# Minibinder design against a strand and loop surface of gluconokinase

The binder covered a patch of bacterial gluconokinase made of strands, their adjoining loops and parts of nearby helices. Nonpolar side chains and exposed backbone lay alongside charged residues there. All structures were computed, and every statement about better or worse binding came from a prediction for the interface, with nothing measured.

Target sequence: MVIILCGVAGSGKSTIGKTLSEKLNYSFHEGDDYHSAENITKMKKGIPLSDSDRFEWLTNLNQKISIWNKQGNAILACSALKKNYRMILARGNQVTYIFLMGEKTLINKRFPKRKGHFFPIELLQSQFDILEVPTCGIHVSIKNSVENITDQILEALINYS

Starting minibinder, 63 residues: NEVVETLKWLLKNGLYEYAAIFVIEQFGPKSEFAKRFIAYFKEGQSDEELEKALKKLIEELEQ

Folding the sequences together gives this model.
Amino acid sequence: MVIILCGVAGSGKSTIGKTLSEKLNYSFHEGDDYHSAENITKMKKGIPLSDSDRFEWLTNLNQKISIWNKQGNAILACSALKKNYRMILARGNQVTYIFLMGEKTLINKRFPKRKGHFFPIELLQSQFDILEVPTCGIHVSIKNSVENITDQILEALINYS
Amino acid sequence: NEVVETLKWLLKNGLYEYAAIFVIEQFGPKSEFAKRFIAYFKEGQSDEELEKALKKLIEELEQ
Repeated sequence: MVIILCGVAGSGKSTIGKTLSEKLNYSFHEGDDYHSAENITKMKKGIPLSDSDRFEWLTNLNQKISIWNKQGNAILACSALKKNYRMILARGNQVTYIFLMGEKTLINKRFPKRKGHFFPIELLQSQFDILEVPTCGIHVSIKNSVENITDQILEALINYS
Repeated sequence: NEVVETLKWLLKNGLYEYAAIFVIEQFGPKSEFAKRFIAYFKEGQSDEELEKALKKLIEELEQ
């Protein structure tokens, strides 16, 4: 089974994803690790990624998801904020989406700033500007502790299967 | 109804910015439902007022 953890930056995708990986004995993959060298260079220079840059990245991740699905169980952390991004990621595979949701003020207070980010609130606002809230998948509020969020996810996965 | 169930979940969890985004997506920014809720959100209404507005929207959708 491949689980895709979605949410804005600072919503806890990596922290919760690693905790789930340990509890489920699933592999953990960070979506940002699968960018092309060209995309990484653009991001380091502060150049926004184009739609074409994102499409290539998402297509690469879709190919990885196909491999992981054949090998066993995996967790992917990927913001996947728009519906078409989620469609590209899941194409030709059966995936379970988990959407981490929390208000901007909670995210700013709760999770430490990522190293090298000089404008975290503006980055967070830009992600909310493109976010498309799904009706499908598992919805998860991040209002509680990491342990309580993880337990909520584990319970939801039992009911989902 | 997936739209109603999603709005109820967002209400239960106090996720009013997500509710505003969702209403715009589902009904369009020019719909009366979206206009009313977005106006409350932009005016910086209290969580209590946003809760009341979202409950009213859900009731109208269930009719």

In the starting model, the binder's first helix set Glu2 against target Thr135, Thr6 against His139, Trp9 across Met101 and the strand from His139 to Ser141, and Asn13 against Ser141. Binder Leu15, in the connecting loop, covered target Met101 and Gly102. From the second helix, Tyr16, Glu17, Tyr18, Ile21, Phe22 and Glu25 met target residues in the stretches from Met101 to Lys104 and from Phe128 to Thr135.

A script chose the changes. Each mutant was made from the best design up to that point, called the working design, and was compared with it.

## 1. Tyr18Asn

Tyr18Asn lowered predicted affinity. The tyrosine, on the second helix, had rested against target Met101, Gly102, Phe128, Leu131 and Val133 and formed a hydrogen bond with the Gly102 backbone. The mutant could not be placed confidently on the target. Asparagine can form hydrogen bonds too, but it was probably too short and polar to replace a ring in this largely hydrophobic site.

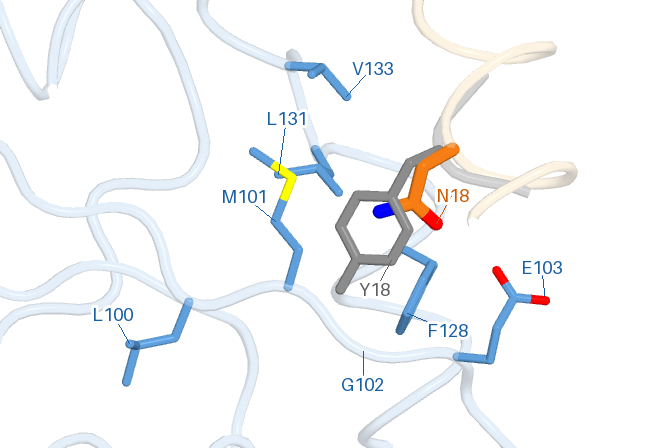
Tyr18Asn laid onto the earlier pose, with the old side chain in gray, the new one in orange and target residues, including Met101, Gly102 and Phe128, in blue. Throughout, dashed lines are the polar contacts of just the one model drawn; the description keeps to bonds found in a majority of the models.

## 2. Tyr16Ile

Predicted affinity fell with Tyr16Ile. At the start of the second helix, Tyr16 had used its backbone to form a hydrogen bond with target Glu103, and the mutant had no reliable pose. Isoleucine keeps that backbone, so the contact alone did not explain the loss. Its branching close to the main chain may have disturbed the local fold.

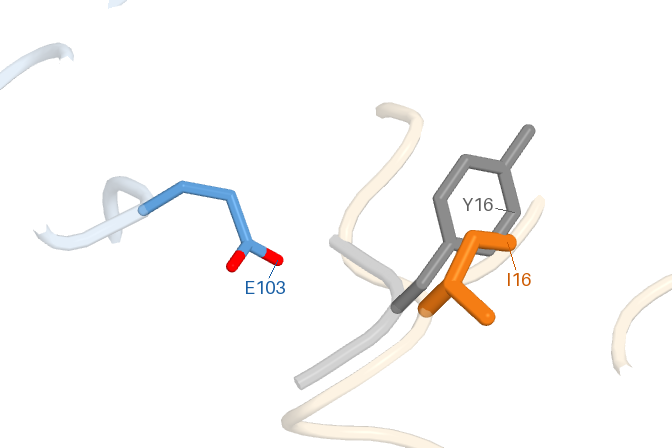
Tyr16Ile beside target Glu103.

## 3. Glu17Gln

With Glu17Gln, predicted affinity dropped. This glutamate on the second helix had lain against target Lys104 and Phe128, forming a salt bridge with the lysine. It also sat near the like charge of target Glu103, to which its backbone made a hydrogen bond. Glutamine left the binding mode uncertain, suggesting that attraction to Lys104 was worth more than relief from Glu103.

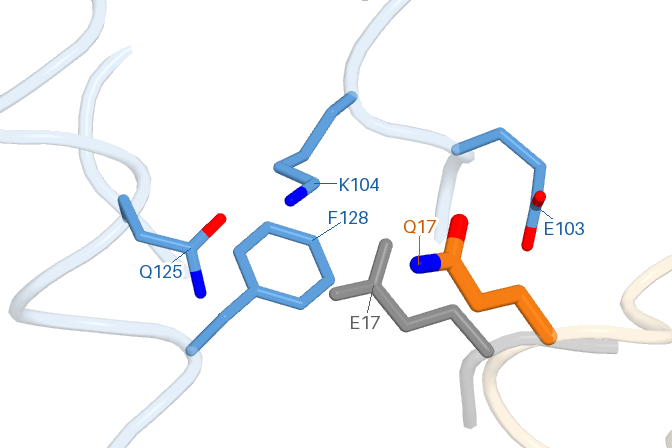
Glu17Gln overlaid on the earlier pose, near target Glu103, Lys104 and Phe128.

## 4. Glu25Lys

Glu25Lys brought a fall in predicted affinity. Farther along the second helix, Glu25 had touched target Glu132 despite their shared charge and formed a hydrogen bond with the backbone of target Val133. Lysine might in principle have paired with Glu132, yet no convincing complex emerged. Its longer chain and charged amine may have been a poor match for the backbone site.

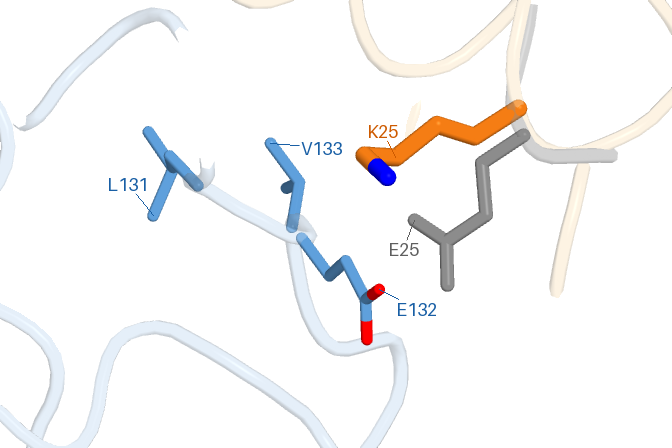
Glu25Lys superimposed on the earlier pose, with target Leu131, Glu132 and Val133.

## 5. Glu25Gln

Predicted affinity rose sharply with Glu25Gln, and this mutant became the working design. Glutamine kept both the packing against target Glu132 and the hydrogen bond to the Val133 backbone, while the close pairing of negative charges disappeared. The likely benefit was less repulsion with almost the same shape. An amide can also donate a hydrogen bond, which a charged carboxylate cannot.

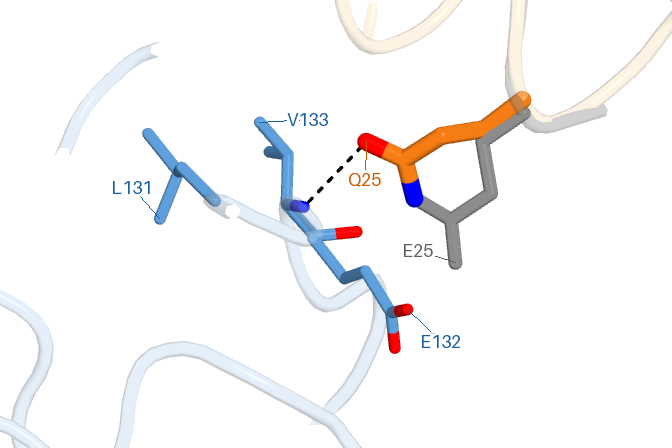
Glu25Gln next to target Leu131, Glu132 and Val133.

## 6. Tyr18Glu

Tyr18Glu sent predicted affinity steeply down. The ring had spanned target Met101, Phe128, Leu131 and Val133 while bonding to the Gly102 backbone, and glutamate gave no dependable pose. Losing that cover and bringing a charge into nonpolar surroundings were probably both costly. As with asparagine, a smaller polar residue did not stand in for tyrosine.

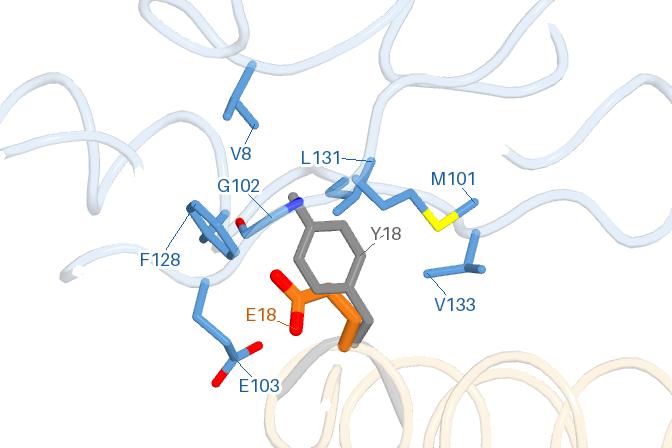
Tyr18Glu laid onto the earlier pose, among target Met101, Phe128, Leu131 and Val133.

## 7. Gln25Leu

A large fall in predicted affinity followed Gln25Leu. Glutamine had leaned on target Glu132 and bonded to the Val133 backbone, whereas the leucine mutant had no well-defined placement. Leucine is also neutral, but its side chain cannot form hydrogen bonds. Removing the negative charge therefore seemed useful only when a suitable polar group remained.

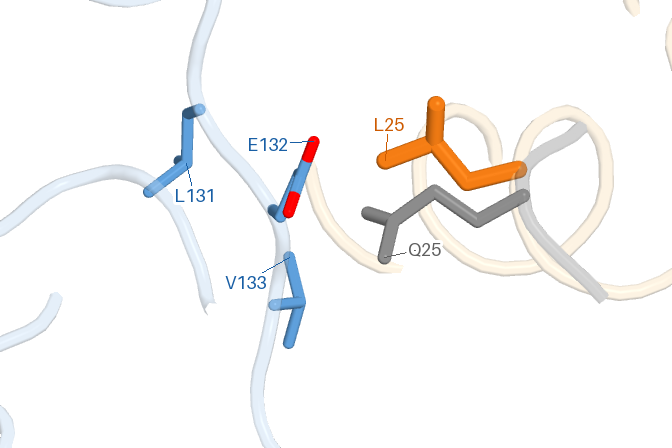
Gln25Leu overlaid on the earlier pose, beside target Leu131, Glu132 and Val133.

## 8. Leu10Ser

Leu10Ser greatly reduced predicted affinity. Leu10, on the first helix, had only grazed target Met101 and Val133, yet serine left the complex unresolved. Such light contact hardly accounted for the result. The leucine may have supported the binder's own packing, a role for which small, polar serine is poorly suited.

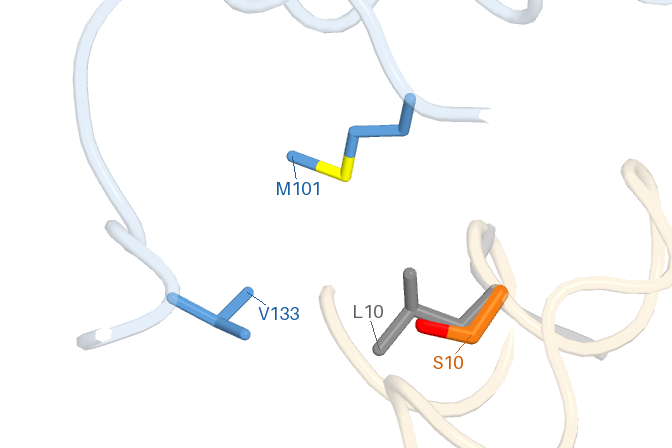
Leu10Ser superimposed on the earlier pose, near target Met101 and Val133.

## 9. Asn13Ser

Predicted affinity fell a long way with Asn13Ser. Near the end of the first helix, asparagine had rested on target Ser141, and the mutant yielded no trustworthy pose. Serine is still polar but shorter, so reach or the amide group itself may have mattered here.

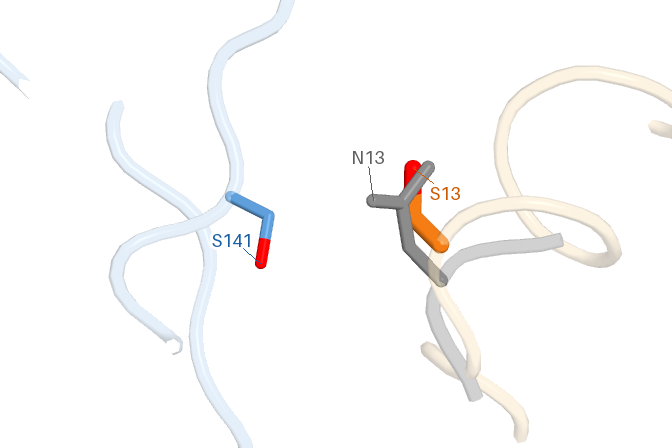
Asn13Ser beside target Ser141.

## 10. Leu10Ile

Leu10Ile left predicted affinity about level, and the working design kept leucine. Where leucine had brushed target Met101 and Val133, isoleucine brushed only Val133. Set beside the serine result, this suggested that position 10 needed hydrophobic bulk more than a particular contact with Met101.

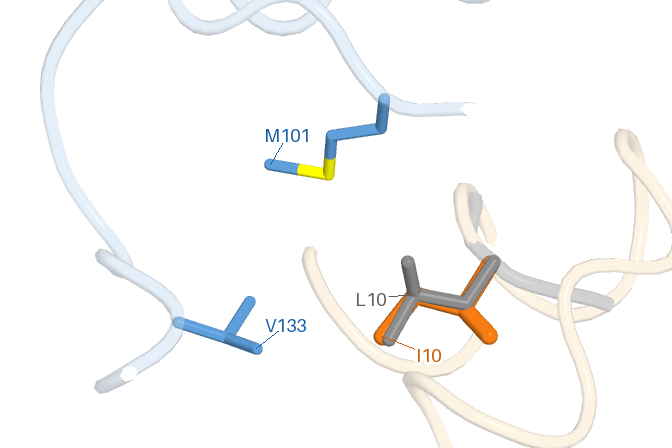
Leu10Ile with target Met101 and Val133.

## 11. Asn13Ile

Asn13Ile caused a steep drop in predicted affinity. Asparagine's contact with target Ser141 gave way to an uncertain binding mode. A branched hydrocarbon was plausibly a poor neighbor for that small polar residue. With serine also disfavored, the position appeared to depend on asparagine's combination of shape and polarity.

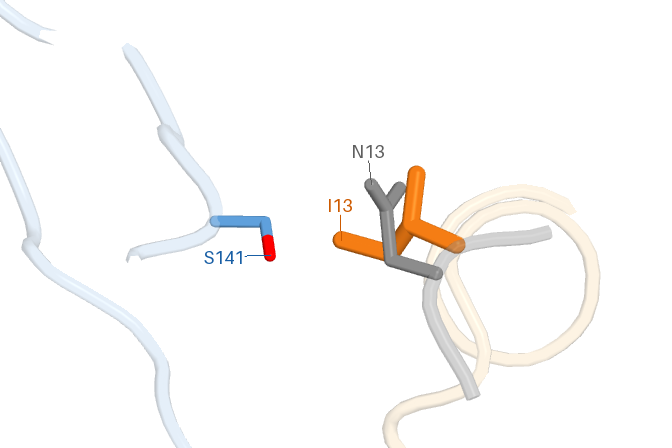
Asn13Ile next to target Ser141.

## 12. Glu17Lys

With Glu17Lys, predicted affinity fell heavily. In the working design, Glu17 still formed its salt bridge with target Lys104 and touched Phe128, but the mutant could not be positioned reliably. Reversing the charge might have suited nearby target Glu103. It would also have turned attraction to Lys104 into repulsion, which seemed the weightier effect.

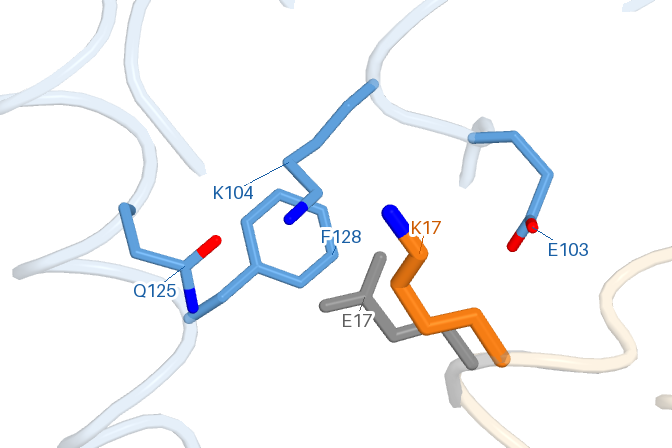
Glu17Lys laid onto the earlier pose, with target Glu103, Lys104 and Phe128.

## 13. Leu15Arg

Leu15Arg cut predicted affinity severely. From the loop between the helices, leucine had lain over target Met101 and Gly102, and arginine produced no credible pose. A compact nonpolar side chain suits a methionine and the bare backbone of a glycine. Arginine's long, charged side chain was probably difficult to accommodate there.

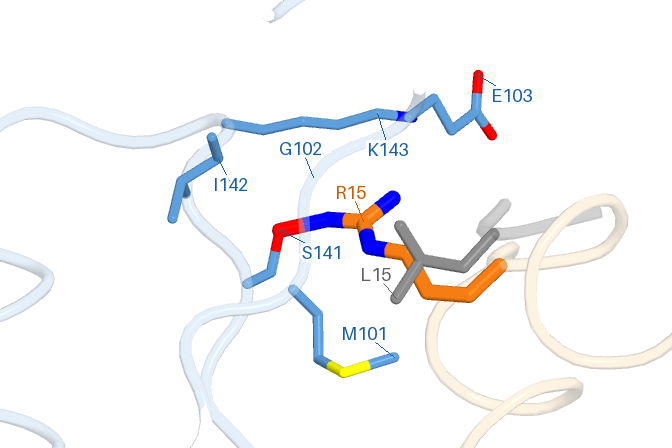
Leu15Arg near target Met101, Gly102, Glu103 and Lys143.

## 14. Glu17Ile

Predicted affinity dropped sharply with Glu17Ile. Glutamate had offered both packing against target Phe128 and a charge to pair with Lys104. Isoleucine could at most supply packing, and its complex remained uncertain. Hydrophobic contact apparently could not make up for the salt bridge.

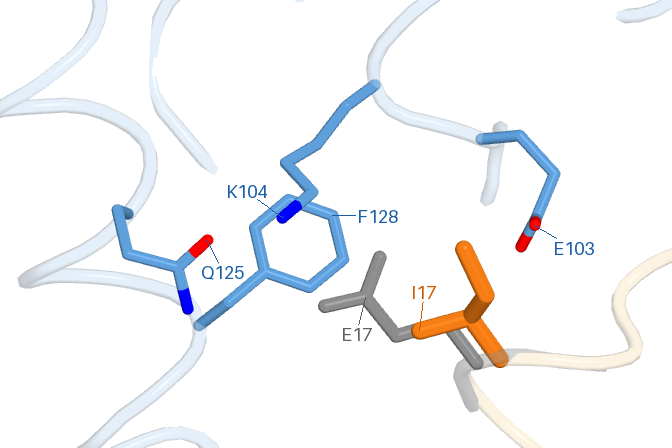
Glu17Ile overlaid on the earlier pose, beside target Lys104, Gln125 and Phe128.

## 15. Trp9Phe

Trp9Phe raised predicted affinity and joined Glu25Gln in the working design. On the first helix, phenylalanine met the same target residues as tryptophan: Met101, His139, Val140 and Ser141. Elsewhere, the backbone of binder Asn13 gained a hydrogen bond to target Lys143, while binder Glu2 stopped packing against target Thr135. The smaller ring may have let the helix settle a little differently along the strand.

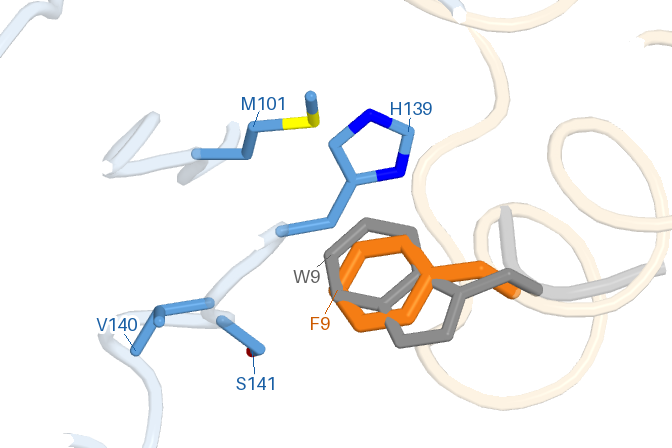
Trp9Phe with target Met101, His139, Val140 and Ser141.

## 16. Pro29Lys

Predicted affinity rose with Pro29Lys, and the change was carried forward. Neither residue made a lasting contact with the target from this loop after the second helix, so the contacts did not explain the gain. Greater loop freedom or the added positive charge may have contributed.

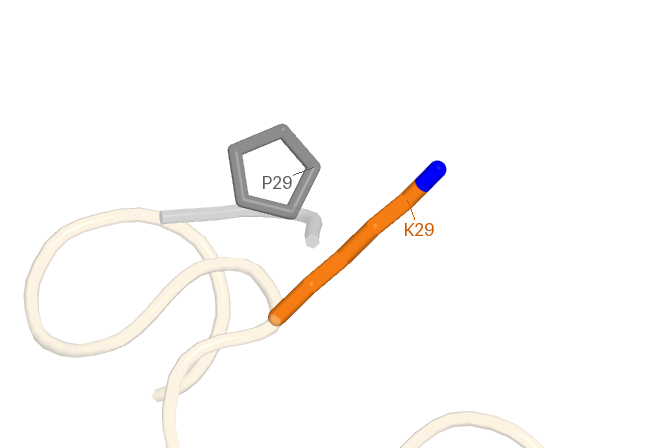
Pro29Lys with the old binder laid onto the new pose and no target residue close enough to be drawn.

## 17. Lys12Glu

Lys12Glu produced a large fall in predicted affinity. Position 12, on the first helix, had no persistent target contact before or after, although binder Ile21 lost its packing against target Val133. The effect seemed indirect, perhaps arising from altered charge balance or helix arrangement, and the contacts left its size unexplained.

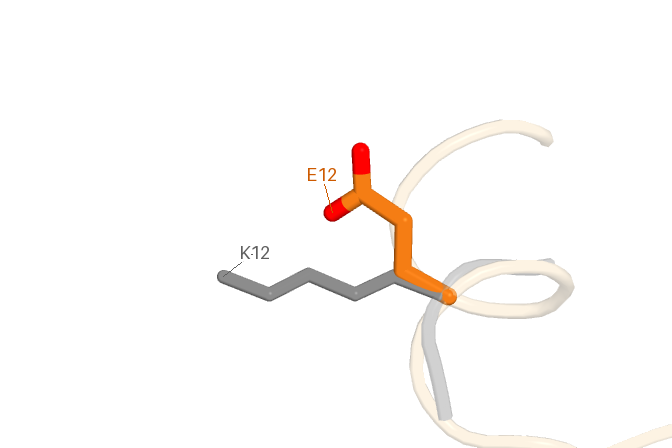
Lys12Glu, with no target residue near enough to be shown.

## 18. Glu2Arg

Predicted affinity was essentially unchanged by Glu2Arg, so glutamate stayed. At the beginning of the first helix, a hydrogen bond to target Thr135 was exchanged for packing against the same residue. Tolerance of a full charge reversal suggested that this edge of the interface was undemanding.

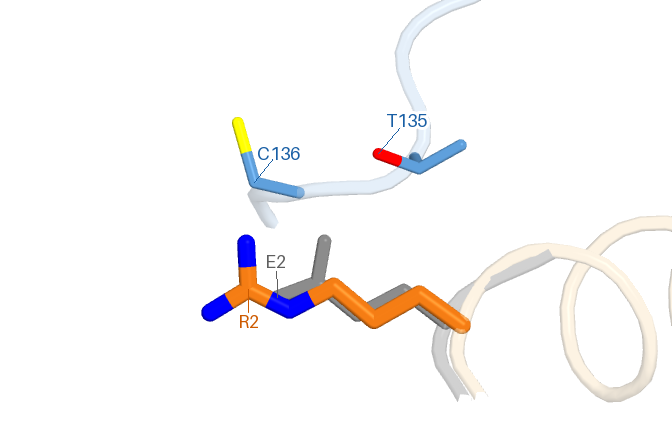
Glu2Arg beside target Thr135 and Cys136.

## 19. Glu17Ala

Glu17Ala lowered predicted affinity and was not kept. Alanine lost the salt bridge to target Lys104 and the contact with Phe128. It also escaped the like charge of target Glu103 and made a backbone hydrogen bond to that residue, while binder Glu2 regained packing against target Thr135. These compensations were apparently too small to replace the glutamate.

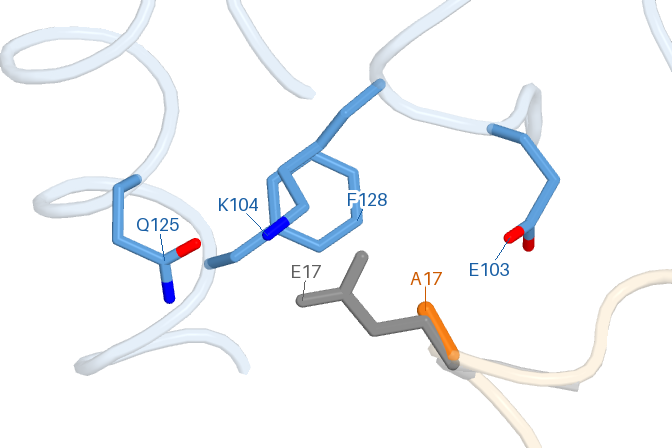
Glu17Ala near target Glu103, Lys104, Gln125 and Phe128.

## The final design

The best design was mutant 16, carrying Trp9Phe/Glu25Gln/Pro29Lys. Its predicted affinity was far above that of the starting design, and its interface was modelled with confidence.

Final sequence: NEVVETLKFLLKNGLYEYAAIFVIQQFGKKSEFAKRFIAYFKEGQSDEELEKALKKLIEELEQ

In this model, binder Phe9 lay along target His139, Val140 and Ser141, without its earlier packing on Met101. Binder Leu15 and Tyr18 still covered that methionine, and the Asn13 backbone retained its hydrogen bond to target Lys143.

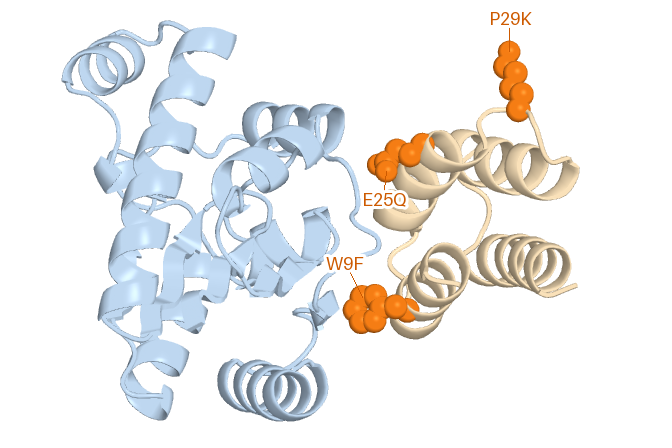
The whole final complex, with the target in pale blue, the binder in pale orange and the side chains changed by Trp9Phe/Glu25Gln/Pro29Lys as orange spheres.

## What this target wanted from a binder

The predictions favored nonpolar cover over target Met101, Phe128, Leu131 and Val133. Binder Tyr18 supplied it together with a hydrogen bond to the Gly102 backbone, and Leu15 extended it from the loop. The polar or charged replacements tried at these positions were all disfavored. Binder Thr6, Ile21 and Phe22 added packing but were never varied. Along the target strand, phenylalanine was preferred to tryptophan at binder position 9, and asparagine to serine or isoleucine at position 13.

The binder's glutamates near acidic target residues called for different treatment. At position 17, which paired with target Lys104, every replacement lowered predicted affinity despite the neighboring Glu103. At position 25, which had no salt bridge, the predictions favored a neutral amide that could reach the target's Val133 backbone without repelling Glu132. Lysine and leucine were choices to avoid there.

Residues with little or no target contact mattered as well. The predictions favored hydrophobic bulk at binder position 10, lysine over glutamate at 12 and lysine over proline at 29, while position 2, though it touched the target, accepted either charge.